Designing a minibinder against NusG

The target is transcription termination/antitermination protein NusG from a Lentisphaerota bacterium.

Target sequence: MSEAEKIQGQWYTLQVLSNQENKVRDTLNRQLQLEDSVPVYEVCIPTGEVSDVKQGRRKTVDRKIYPGYVFVRMDLYREDGTIDERAWYFIKNIQGVISFMGGEHPLPLSESELLAFPPPMGPEVNAVAAPRKMWKVGDRVVITEGAFEGFEGTIAAVDDERQRLTIEVVIFDRKTPAELEFWQVEAAEV

Starting binder sequence: SNSERRMIIEIVEILQSVVRMILKILMRIAEDNSNSERFRSLIEHAVDLLQLLDDIQKYLRNQ

Backbone model:
Amino acid sequence: MSEAEKIQGQWYTLQVLSNQENKVRDTLNRQLQLEDSVPVYEVCIPTGEVSDVKQGRRKTVDRKIYPGYVFVRMDLYREDGTIDERAWYFIKNIQGVISFMGGEHPLPLSESELLAFPPPMGPEVNAVAAPRKMWKVGDRVVITEGAFEGFEGTIAAVDDERQRLTIEVVIFDRKTPAELEFWQVEAAEV
Amino acid sequence: SNSERRMIIEIVEILQSVVRMILKILMRIAEDNSNSERFRSLIEHAVDLLQLLDDIQKYLRNQ
Repeated sequence: MSEAEKIQGQWYTLQVLSNQENKVRDTLNRQLQLEDSVPVYEVCIPTGEVSDVKQGRRKTVDRKIYPGYVFVRMDLYREDGTIDERAWYFIKNIQGVISFMGGEHPLPLSESELLAFPPPMGPEVNAVAAPRKMWKVGDRVVITEGAFEGFEGTIAAVDDERQRLTIEVVIFDRKTPAELEFWQVEAAEV
Repeated sequence: SNSERRMIIEIVEILQSVVRMILKILMRIAEDNSNSERFRSLIEHAVDLLQLLDDIQKYLRNQ
């Protein structure tokens, strides 16, 4: 087999500013067209299909599976194990990128971790098996991330377009509204 | 810069964790103490602070 059939580089996770995932991807792709020697090969924002019911009609739309993260396939480390500073600063200087996951010593996603992703990061079998988070008003939830992590609440509003929830959190008899994303909550026990 | 914004976001996340811990302790004390009105005011201030920190984090991530 020719060398052109090998998948070069490893996948790394970038933390990005909220709602800047597409902008980061577009900027990365633009800068890669201007730079010939940077070992960054692919940028991915994993999405999945979710079914939505509006006005009695089912509609399928694509949703980001990992909001706040962008994935890049690149050669970050040289053969001697040190960070390629040109590749490092190319990524770090992209507007909207907060950091590599893992900070100063990023680890690539392992082969086992990639098995959970849809293409191009993972196997073709995952192309139709994207995770689905469906919420409705009145659902009881536990908050798993953010300022109110660990507290329970009831969904008061659902914004399917932005994948956001308004949750009424009850803390010592105080009802506090919290705005969260679909993946920051789990179903609570009844 | 991105570096400065990242550092500030990390600091806010640490503060949220600390305030959340304090809130949980206050709630436990209030449940075990007959003088719960005093701790209710402190609990409300802690919740307000968590909301402020949440607002700050969302603002910084949206810049």

All structures and changes in binding described here are computed, and none has been checked by experiment.

On binder helix 2, R40 and I43 rest against target F172, while R40 and D48 form salt bridges with target D173 and R174, respectively. If we introduce R40F/I43L/D48E, should we expect improvement? No, expect a large decline. F40 and L43 still touch target F172, and F40 also meets target R174, but both original bridges disappear. Losing them may outweigh a new bridge from binder E44 to target R174, though no single edit can be blamed.

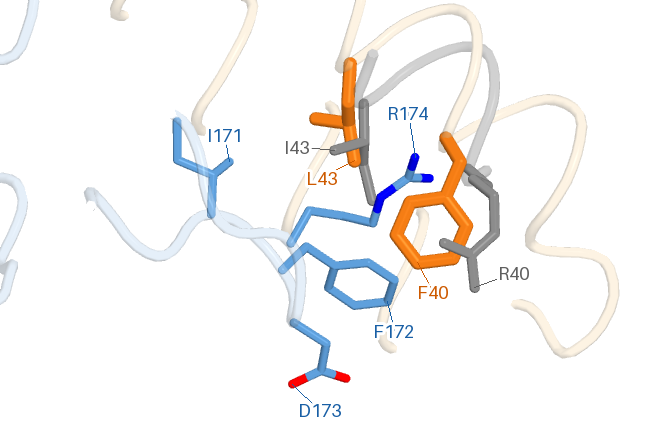
R40F/I43L near target F172, D173 and R174, with old side chains gray, new ones orange and target residues blue. These views use one predicted model apiece and draw its polar contacts as dashes; the discussion ignores those that don't recur across predictions.

Is complex formation favored by R40L alone, which replaces the arginine touching target F172 and D173? It is predicted to be essentially unaffected, so the starting binder remains the working design. Leucine keeps the contact with the ring and gives up the salt bridge, which suggests that this bridge is dispensable.

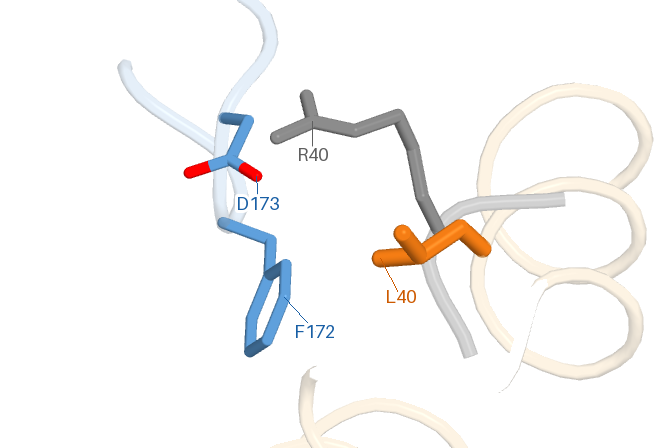
R40L beside target F172 and D173.

On helix 1, binder M27 touches target I171 and binder A30 touches target F172, while E44 on helix 2 shares a backbone hydrogen bond with target R174. Were the binder to carry M27R/A30I/E44R, how would it fare? It is predicted to do far worse. No reliable bound arrangement emerges, so contacts cannot explain the result. Added bulk and positive charge near this largely nonpolar patch are possible causes.

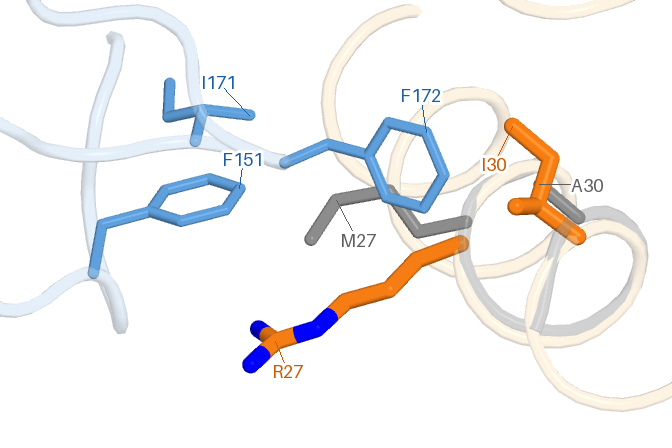
M27R/A30I overlaid on the earlier pose, near target F151, I171 and F172.

Does M27S, which shortens the side chain lying against target I171, loosen the binder's hold? No, the modelled hold is about the same, and the edit is not kept. Serine only grazes target F172, so the methionine's packing appears to contribute little.

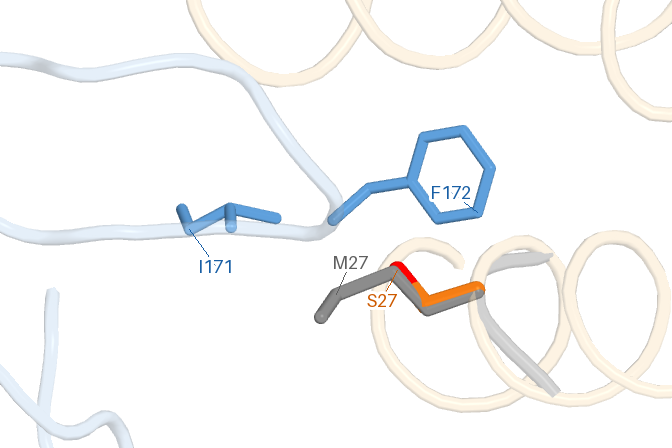
M27S near target I171 and F172, with the old binder overlaid on the new pose.

Binder R20, on helix 1, hydrogen-bonds to the backbone of target G146 and A147 and forms a salt bridge with target E149. Is R20K enhancing, neutral or detrimental for affinity? It is predicted to be detrimental. Lysine keeps the bridge and the bond to G146, but merely rests against A147. Charge alone seems insufficient: arginine's branched tip can donate hydrogen bonds across a wider span of backbone.

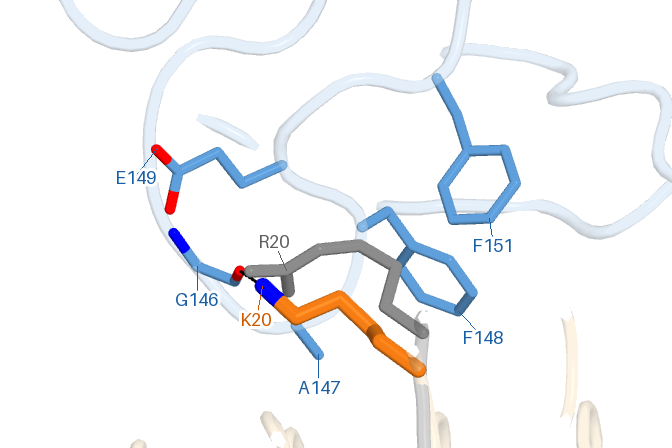
R20K beside target G146, A147 and E149.

Binder S36, on helix 2, has no lasting contact with the target. Should we expect S36R to help? Yes, improvement is expected, and the edit enters the working design. Arginine reaches target F172, probably covering more of its ring than serine can. Contacts also appear between binder E10, K24 and L50 and target K92, F151 and A147, respectively, and these may contribute.

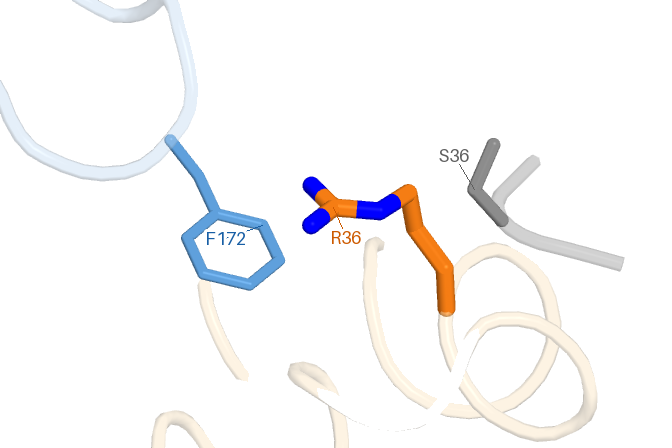
S36R beside target F172.

Further along helix 2, binder V47 sits against target I171, R174 and T176, binder D54 touches target A147, and binder K58 hydrogen-bonds to the backbone of target E179. Is complex formation favored or disfavored by V47I/D54Q/K58N? The prediction favors it, and all three edits join the working design.

I47 and N58 keep their predecessors' contacts, while Q54 bonds to the backbone of target A147 and touches target L180. Binder N62 also gains a hydrogen bond to target R164, although binder E10 and R40 lose their salt bridges. Fuller packing and the new hydrogen bonds could both help, but the edits' effects cannot be separated.

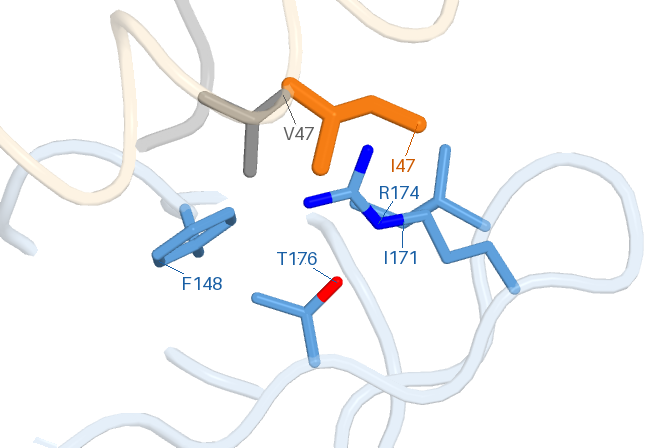
V47I among target F148, I171, R174 and T176.

Binder L50, on helix 2, nestles against target A147 and F148. How would a binder carrying L50W fare? It is expected to fall far below the working design. The complex cannot be modelled with confidence, but a plausible reason is that tryptophan is too large to fit against this loop.

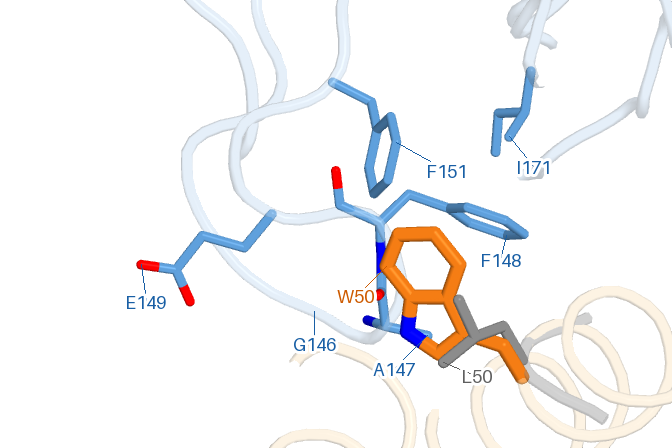
L50W overlaid on the earlier pose, near target A147 and F148.

Binder I9, on helix 1, just brushes target L17, while binder R20 and L50 both engage the target loop around A147. Does I9N/R20L/L50V weaken the hold? Yes, the predicted hold is greatly reduced. The binder shifts, N9 finds no stable partner, and V50 touches only target F148. L20 lies against target A147, F148 and F151 but cannot supply arginine's hydrogen bonds or salt bridge. That loss probably matters, given R20K, though the other edits may add to it.

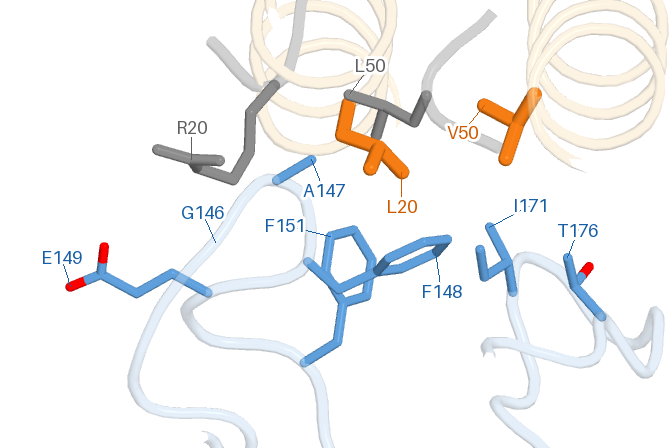
R20L/L50V near target A147, F148, E149 and F151.

Binder Q16, on helix 1, lies against target G146 and A147. At the end of helix 2, binder R61 touches target Q20 and binder N62 bonds to target R164. How would you classify the effect of Q16F/R61Q/N62Y on affinity? The computed effect is detrimental. F16 keeps the same neighbors, Q61 bonds to target E181, and Y62 bonds to target R164 and E181. These contacts look reasonable and do not explain the decline.

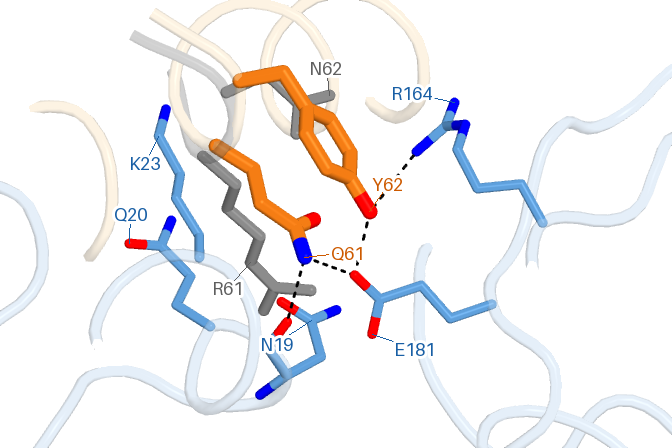
R61Q/N62Y near target Q20, R164 and E181, with the old binder overlaid on the new pose.

Binder K24, on helix 1, leans on target F151. Binder R36 touches target F172 and now pairs with target D173, and binder N58 bonds to the backbone of target E179. If we introduce K24E/R36K/N58F, should the binder improve? No, expect a decline. K36 preserves both contacts, but E24 loses touch with the target, and F58 trades the hydrogen bond for packing against target R164 and E179. Either loss could be responsible, as could placing an acid near the target loop that carries E149.

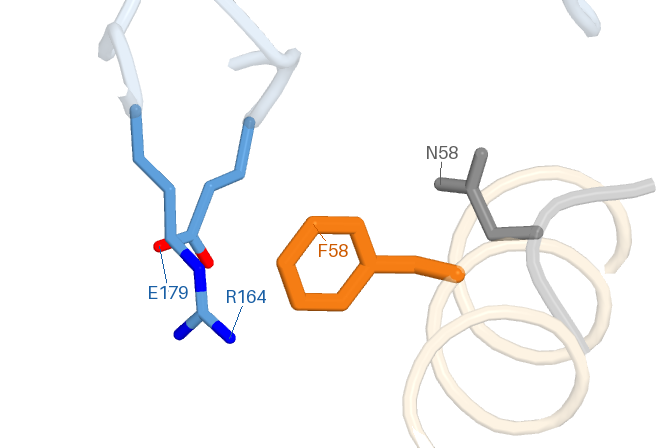
N58F beside target R164 and E179.

Binder R6, on helix 1, touches target I98, binder E44 has its backbone bond with target R174, and binder R61 meets target Q20. Does R6Q/E44N/R61F favor or disfavor the complex? Neither, by the prediction, so the working design stands. Q6 touches target L17 and bonds to the backbone of target S18, N44 retains the backbone bond, and F61 rests on target N19 and Q20. These positions seem tolerant, though opposing effects could cancel.

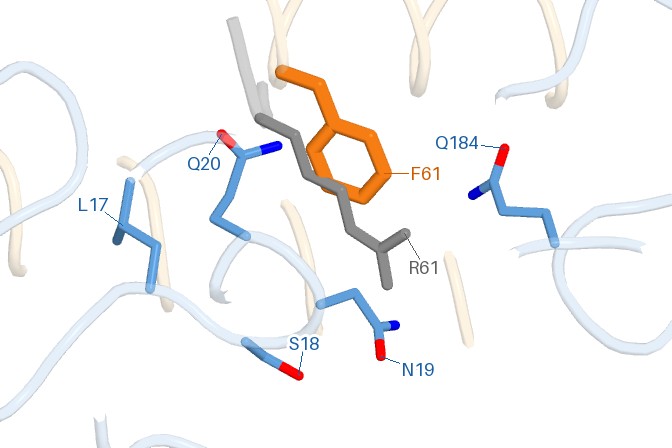
R61F near target S18, N19 and Q20.

Were L50Y to replace the leucine lying against target A147 and F148, how would the binder compare with the working design? It is predicted to be far worse. As with tryptophan, no dependable placement on the target is found, which strengthens the inference that a large ring does not fit here.

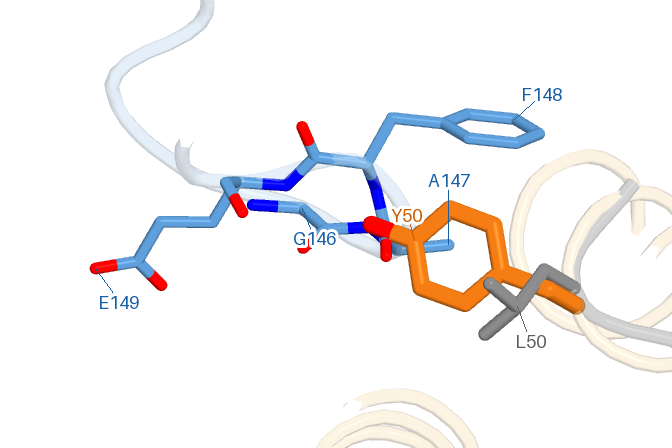
L50Y overlaid on the earlier pose, near target A147 and F148.

On helix 1, binder R5 touches target L17, binder R20 bonds to target G146, A147 and E149, and binder M27 meets target I171. Does R5V/R20T/M27D reduce the binder's hold? Yes, the modelled hold drops sharply. V5 loses contact, D27 lies against target F172, and T20 bonds to the backbone of target F148 in place of arginine's polar contacts. Binder E44 and Q54 also lose their original backbone bonds. The missing R20 is a likely cause, and a charge at position 27 may be less acceptable than neutral serine.

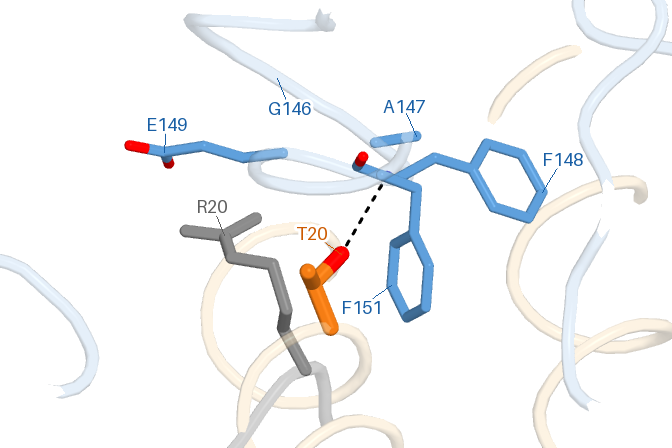
R20T beside target G146, A147, F148 and E149.

Binder E13, on helix 1, has no regular target partner, binder I47 touches target I171, R174 and T176, and binder N62 bonds to target R164. Is E13R/I47L/N62G enhancing, neutral or detrimental? Its predicted effect on affinity is neutral, and the edits are not kept. R13 gains a hydrogen bond to target S99, L47 loses target T176, and G62 only skims target S18. Binder R36 also loses its salt bridge. The gains and losses may balance, or each may matter little.

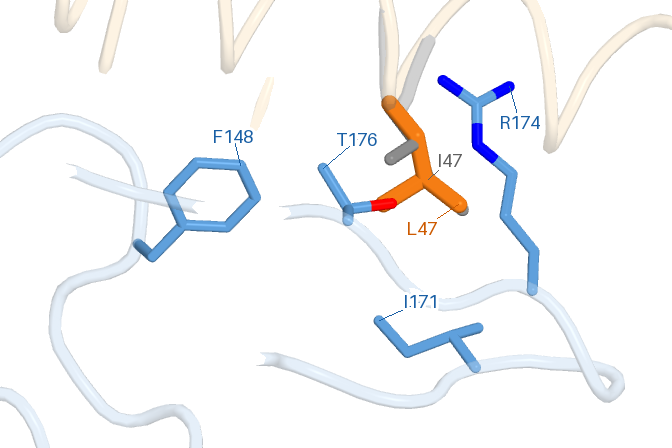
I47L near target I171, R174 and T176, with the old binder overlaid on the new pose.

The best design from these rounds carries S36R/V47I/D54Q/K58N and is predicted to bind far better than the starting binder, with a confidently modelled interface.

Final binder sequence: SNSERRMIIEIVEILQSVVRMILKILMRIAEDNSNRERFRSLIEHAIDLLQLLQDIQNYLRNQ

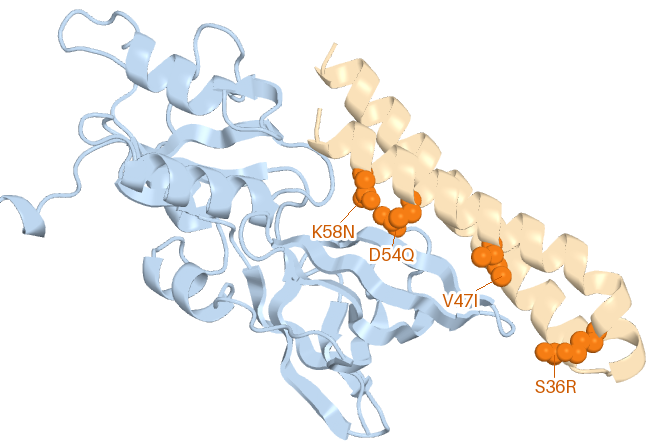
The final complex, with the target pale blue, the binder pale orange and the S36R/V47I/D54Q/K58N side chains as orange spheres.

The predictions favor a binder that engages two patches on NusG. At the target loop from G146 to E149, they favor arginine at binder position 20, which combines backbone hydrogen bonds with a salt bridge, and leucine at 50 for a close nonpolar fit. At the target stretch from I171 to T176, they favor arginine at binder position 36, long enough to reach target F172, and an aliphatic side chain at 47. Binder I47 is favored as a set with Q54 and N58, whose neutral amides suit bonding to the target's backbone. Keeping binder D48 paired with target R174 also looks prudent, although that contact is never tested alone.

Binder positions 27 and 40 allow some freedom, accepting serine and leucine, respectively. The predictions argue most directly against large aromatic rings at 50 and against replacing R20, even with lysine. More tentatively, since the evidence comes from combined edits, they discourage a charge at 27, an acid at 24 and an aromatic ring at 58.